# Reshaping a nanobody against an HPr domain

Our target is an HPr domain-containing protein from Eubacteriales: MYSTTIYIPDLATAKRFVEVAEKYPDITMSIKSDNLEIDPHSIMGVLSLDLNKRLTLETSDMVTDEFKKDLTPFMADPEA

Our starting binder is a 112-residue nanobody: EVQLVESGGGLVQAGGSLRLSCVASGIIPSNDIMAWYRQPPGNERDWVATIASRETIYADSVKGRFTVSRDNAKNTLYLQMNSLEPEDTATYYCWDNKRDIWGQGTLVTVSS

In silico complex, binder last:
């Protein structure tokens, strides 16, 4: 299982993350925040999260270097 | 304008270690995402590692051998490379995500 911290601070970033998730249909993913856990293949699910908070991305399988590199845009803490 | 300059490359025997530095000519905010890439001779540029505010992630082939660190006071990004293999031979580049700027690279050659 792969796990990392990500940030989705606005709608444009949410749409980009969903696009990344769609590139990897074979990877089971969830995003967790507080008590919520959502499937990031749906923009509506992503928008239910508190977008000002640190989010945890989890996957059920080993991920590729390409997938890890594609996460780069979502790893900047907007409050730093 | 910010520029990135890599240094520390050279010739090293397999199993050896090197530390690369990437110095920025201007202030890079502490929340900037930076990365190391490498380009083996005659090949495409490959991702090596990314350092972000709270995470550092590595390509599978270097995980456990390479460590990225940052000294914000010196505007410097480091890549510590241990247990080097001939396959690590490449020109190593640092990259700043926000500005989409690259350094000119530093060559690392690992002899068997």

Let's begin with the site, numbering each chain sequentially rather than by an antibody scheme. The target offers a helical surface running from D65 to M75, a strand carrying T4 and T5, and loop residues including R54, A76 and A80. Binder I33, A52 and I57 gather around target M75, binder W95 rests on target T72, and the binder's framework residues W47 and D60 meet target D65 and K68.

Every structure and binding outcome here is a model's prediction, with no laboratory measurement behind it. At each step, a script makes substitutions in the best binder so far, which we'll call the working design.

## Step 1: N31->V/S53->N/R54->K

In this variant, the binder's predicted hold on the target is weaker, so we keep the starting design. Binder N31 in CDR1 and S53 in CDR2 both hydrogen-bond to the backbone of target D77, while binder R54 lies against the target's own R54. The model cannot place the variant reliably, so disturbed hydrogen bonding is only a possible explanation.

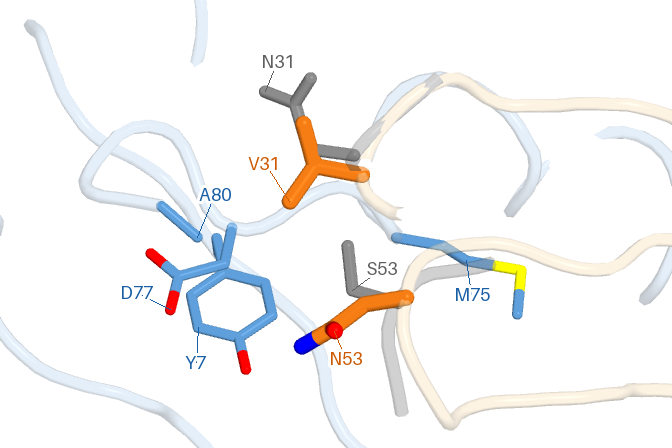
N31->V/S53->N near target M75, D77 and A80, with old side chains gray, new ones orange and target residues blue. Only one of the repeated predictions is pictured each time, with dashes for its possible hydrogen bonds; the text counts only contacts that most of the models share.

## Step 2: I33->R/A52->V/Y58->L

Against the target, this variant is predicted to perform far worse than the working design, and we drop it. Binder I33 and A52 normally touch target M75, and the binder's Y58 backbone bonds to target K68. No dependable arrangement emerges afterward. Added charge and bulk plausibly suit the nonpolar methionine poorly.

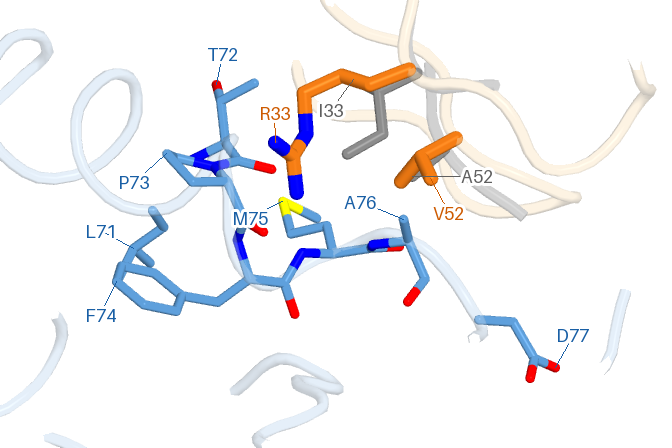
I33->R/A52->V, laid onto the earlier pose, near target T72, M75 and A76.

## Step 3: N31->W/N97->Q

When these substitutions enter the working design, predicted binding is essentially unchanged, and neither is kept. Binder W31 loses the asparagine's contacts with target D77 and A80, while Q97, in CDR3, still only grazes target T72. Binder R54 gains a hydrogen bond to target Y7. The contacts of binder N31 appear dispensable, at least here.

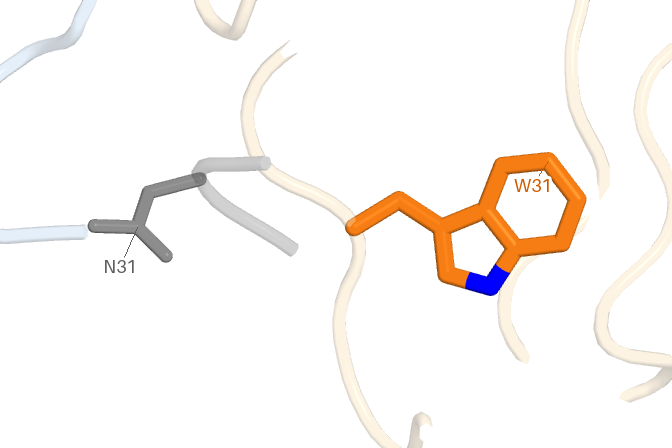
N31->W, with the old binder laid onto the new pose and no target residue near enough to draw.

## Step 4: N31->V/T50->R/I57->Q

Predicted binding by this variant trails far behind that of the working design, which stays. In the binder's CDR2, T50 skims target T72, and I57 nestles against target K68 and M75. The variant's placement is uncertain. Arginine may crowd the helix, and glutamine may be too polar to replace isoleucine.

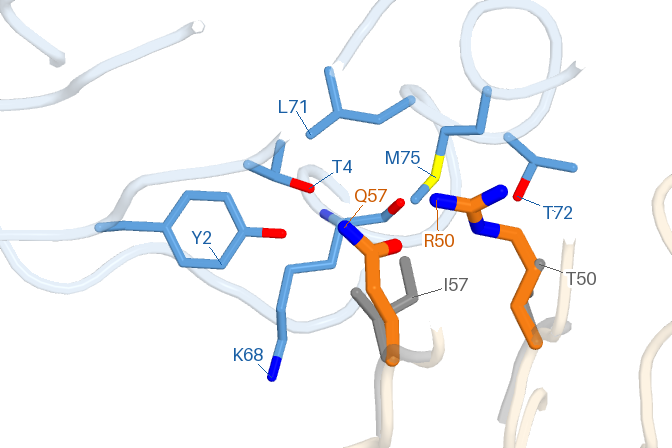
T50->R/I57->Q, laid onto the earlier pose, near target K68, T72 and M75.

## Step 5: A52->R/S53->I

Here the binder's modelled hold is much weaker, and the pair is discarded. A long, charged side chain replaces the alanine beside target M75, and isoleucine removes the serine hydroxyl near target D77. Either could be costly, but we have no trustworthy complex to inspect.

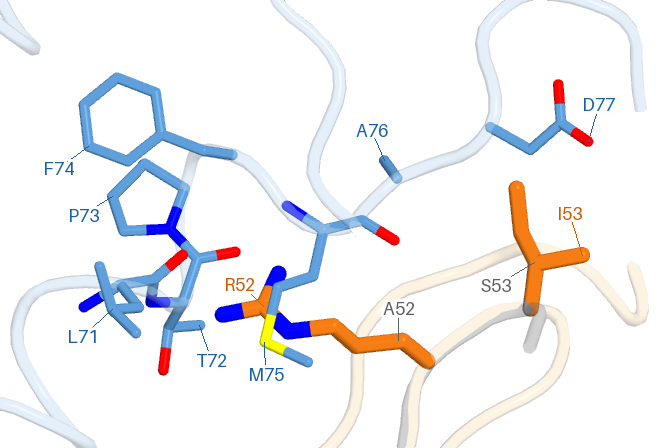
A52->R/S53->I, laid onto the earlier pose, near target M75, A76 and D77.

## Step 6: S53->L/R54->G

This variant performs far worse than the working design in the prediction, so we leave it. It replaces the serine bonded to target D77 and removes the side chain lying against target R54. The new contacts are unresolved, though leucine may fit poorly and glycine may loosen CDR2.

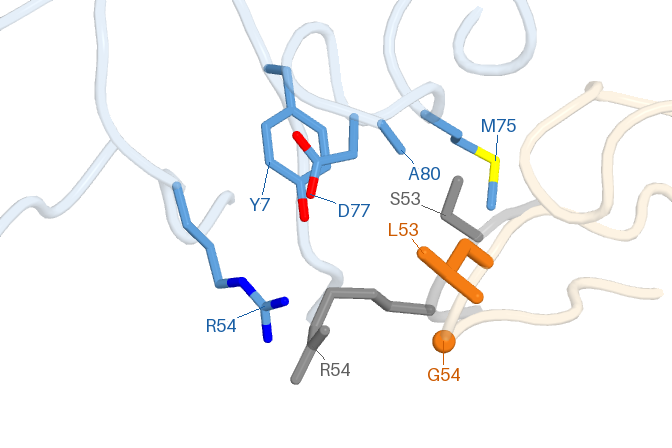
S53->L/R54->G near target Y7, R54 and D77.

## Step 7: S53->Y/N97->Q

With this pair introduced, computed binding is greatly weakened, and the working design stands. Binder S53 bonds to target D77 and N97 brushes target T72, but their replacements cannot be reliably located. Since Q97 is tolerated in step 3, suspicion falls on the tyrosine, perhaps too large for the serine's place.

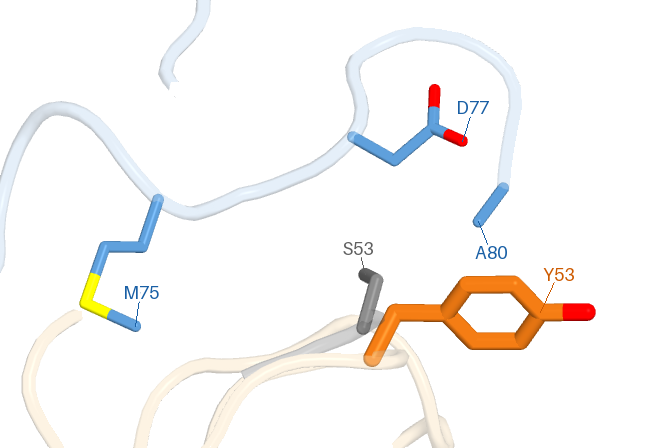
S53->Y near target M75, D77 and A80.

## Step 8: N31->L/I57->A/Y58->R

Expected binding falls far short of the working design's, and nothing carries forward. The original residues reach target D77 and A80 from CDR1, and target K68 and M75 from CDR2. The variant finds no convincing position. Shrinking binder I57 could leave a gap over the methionine, although these substitutions cannot be separated.

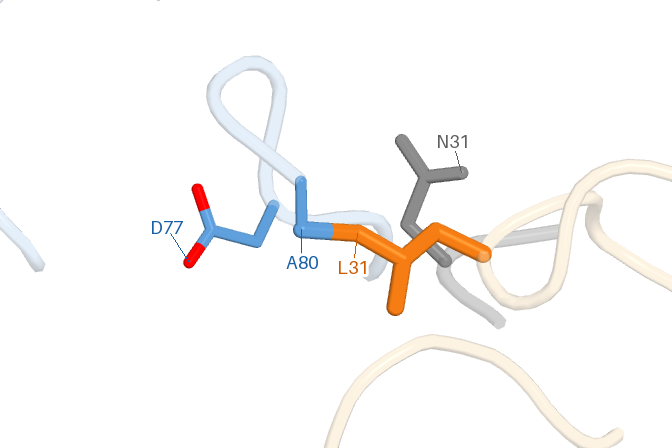
N31->L near target D77 and A80.

## Step 9: R54->K/N97->Y

In this variant, the predicted hold is about the same, so we don't adopt it. Binder K54 no longer rests against target R54, but keeps a positive charge nearby. Binder Y97 makes fuller contact than asparagine, reaching target T72 and P73. Notice that added contact need not bring a net gain.

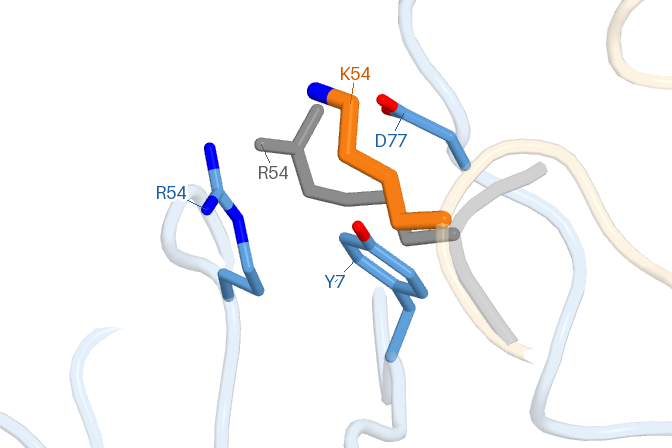
R54->K near target Y7, R54 and D77.

## Step 10: Y58->W/N97->L

Against the target, this variant is predicted to perform better, and it becomes the working design. Binder W58 keeps the backbone hydrogen bond to target K68, and L97 only brushes target T72 and P73. Elsewhere, binder E55 gains a hydrogen bond to target T4 while losing a hydrogen bond and packing with T5, and binder I33 loses its contact with target T72. These shifts don't clearly explain the gain.

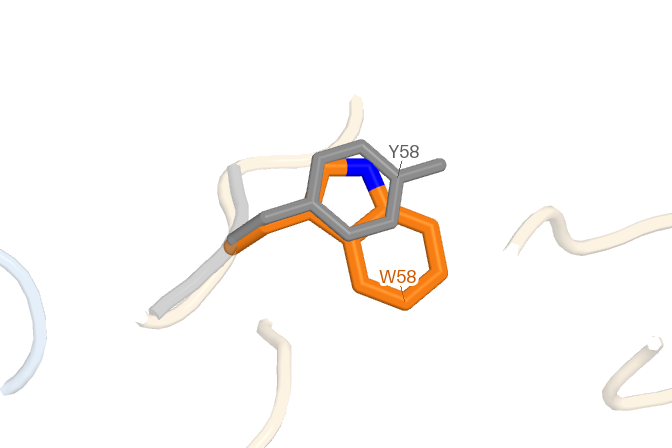
Y58->W, with no target residue near enough to draw.

## Step 11: I33->V/A59->H

When these enter the working design, predicted binding improves, and we keep both. The smaller binder V33 preserves the contacts with target M75 and A76. In CDR2, where alanine hardly reaches target D65 and K68, H59 lies against D65 and hydrogen-bonds to it. Binder E55, W95 and L97 also settle against target T4, T72 and P73, respectively. A donor facing aspartate is an appealing explanation, but valine may contribute too.

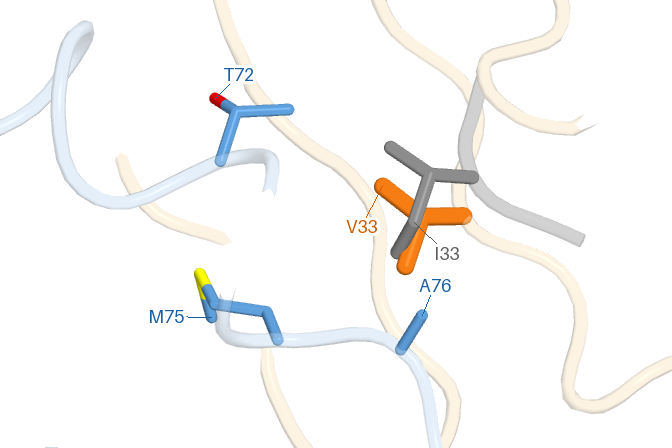
I33->V near target T72, M75 and A76.

## Step 12: N31->Y/R54->K

Modelled binding by this variant resembles that of the working design, which we retain. Binder N31 by now only grazes target A80, and tyrosine makes firmer contact. Binder K54, like arginine, sits against target R54, so the pairing of positive charges persists.

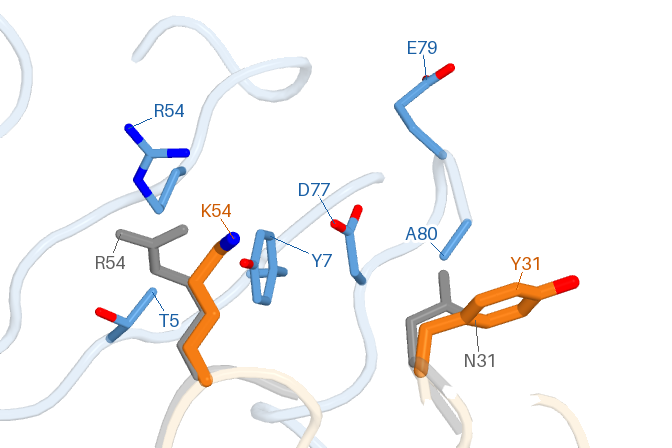
N31->Y/R54->K near target Y7, R54 and A80.

## Step 13: N31->F/T50->Y

The binder's computed hold is far weaker in this variant, and we set it aside. In the working design, binder T50 now fits against target T72 and hydrogen-bonds to it, while N31 skims target A80. The variant has no reliable placement. Because other aromatic residues are tolerated at binder position 31, crowding by Y50 seems the likelier cause.

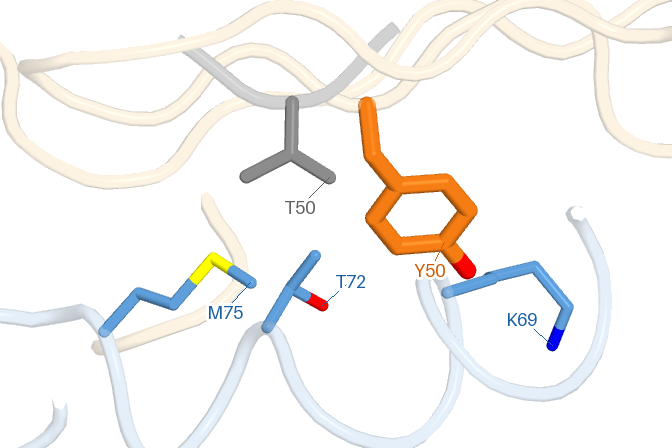
T50->Y near target K69, T72 and M75.

## Step 14: R54->D/I57->Y

This variant is predicted to fare much worse than the working design and is dropped. You might expect aspartate to attract target R54, but it arrives with a bulky tyrosine where binder I57 fits against target K68 and M75. Without a credible complex, we can't tell whether crowding outweighs that attraction or aspartate is itself unfavorable.

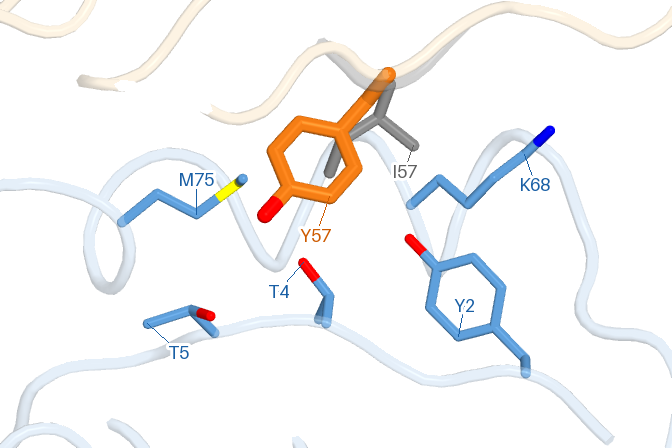
I57->Y, laid onto the earlier pose, near target T4, K68 and M75.

## Step 15: H59->E/L97->V

Introducing this pair weakens predicted binding, so histidine and leucine stay. Binder E59 still touches target D65, but the hydrogen bond gives way to neighboring negative charges. Binder V97 contacts target T72 instead of P73. Meanwhile, binder W95 loses target T72, and binder T50 gains target M75. Repulsion, rearranged CDR3 packing or both could account for the decline.

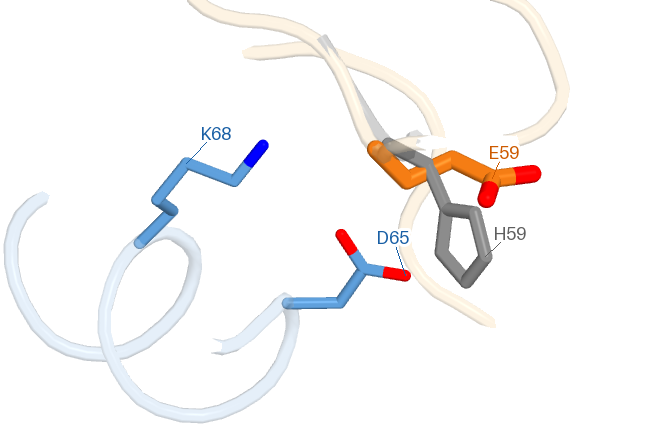
H59->E near target D65 and K68.

## Step 16: N31->V/R54->T/E55->D

Predicted binding by this variant surpasses that of the working design, and all three substitutions carry forward. Binder V31 sits more snugly against target A80. Binder T54 meets target T5, and the close pairing of arginines disappears. The shorter binder D55 keeps the hydrogen bond to target T4, while giving up packing with T4 and M75 and the bond to T5's backbone. Relief of repulsion may help, though no variant isolates it.

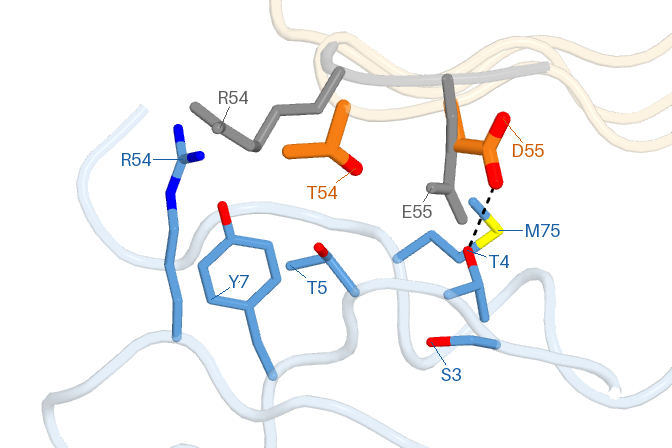
R54->T/E55->D near target T4, T5, R54 and M75.

## Step 17: T54->I/I57->G

In this variant, the expected hold is far weaker, and the working design stays. Isoleucine removes the threonine hydroxyl near target T5, and glycine strips away the side chain touching target K68 and M75. The model settles on no clear arrangement, but lost packing would fit the other results at binder position 57.

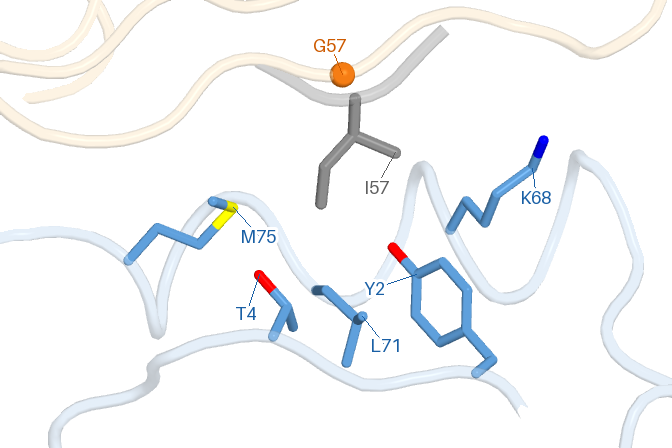
I57->G, laid onto the earlier pose, near target K68, L71 and M75.

## The resulting design and what the target favors

The best design comes from step 16 and is predicted to bind far better than the start, with a confidently modelled interface. It carries N31->V/I33->V/R54->T/E55->D/Y58->W/A59->H/N97->L.

Here is its sequence: EVQLVESGGGLVQAGGSLRLSCVASGIIPSVDVMAWYRQPPGNERDWVATIASTDTIWHDSVKGRFTVSRDNAKNTLYLQMNSLEPEDTATYYCWDLKRDIWGQGTLVTVSS

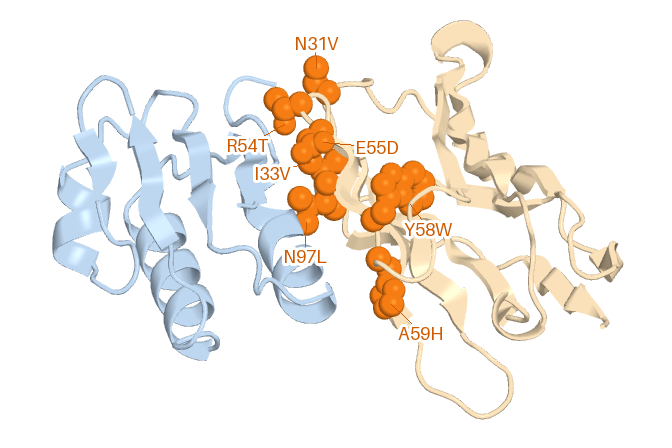
The whole final complex, with the target pale blue, the binder pale orange and side chains that differ from the start as orange spheres.

So what does this target want? Substitutions always come in groups here, so preferences at single positions are inferences. Around target M75, the predictions favor compact nonpolar side chains: binder V33, A52 and I57. Every variant replacing A52 or I57 fares far worse.

Along the helical surface, they favor a small hydroxyl at binder 50 for target T72 and a hydrogen-bond donor at binder 59 for target D65. Binder W47, W95 and L97 supply packing, while W58's backbone and D60's salt bridge engage target K68. Binder W47, D60 and W95 are never varied.

Toward the strand, they favor neutral threonine at binder 54 and a hydrogen-bond acceptor at binder 55 for target T4. Binder 31 tolerates varied side chains, whereas every variant replacing binder S53 loses ground, even though its bond to target D77 is absent from the final interface.

On the binder, then, the predictions argue against arginine at 33, bulk at 50, 52 or 53, a negative charge at 59, and shrinking, enlarging or adding polarity to I57.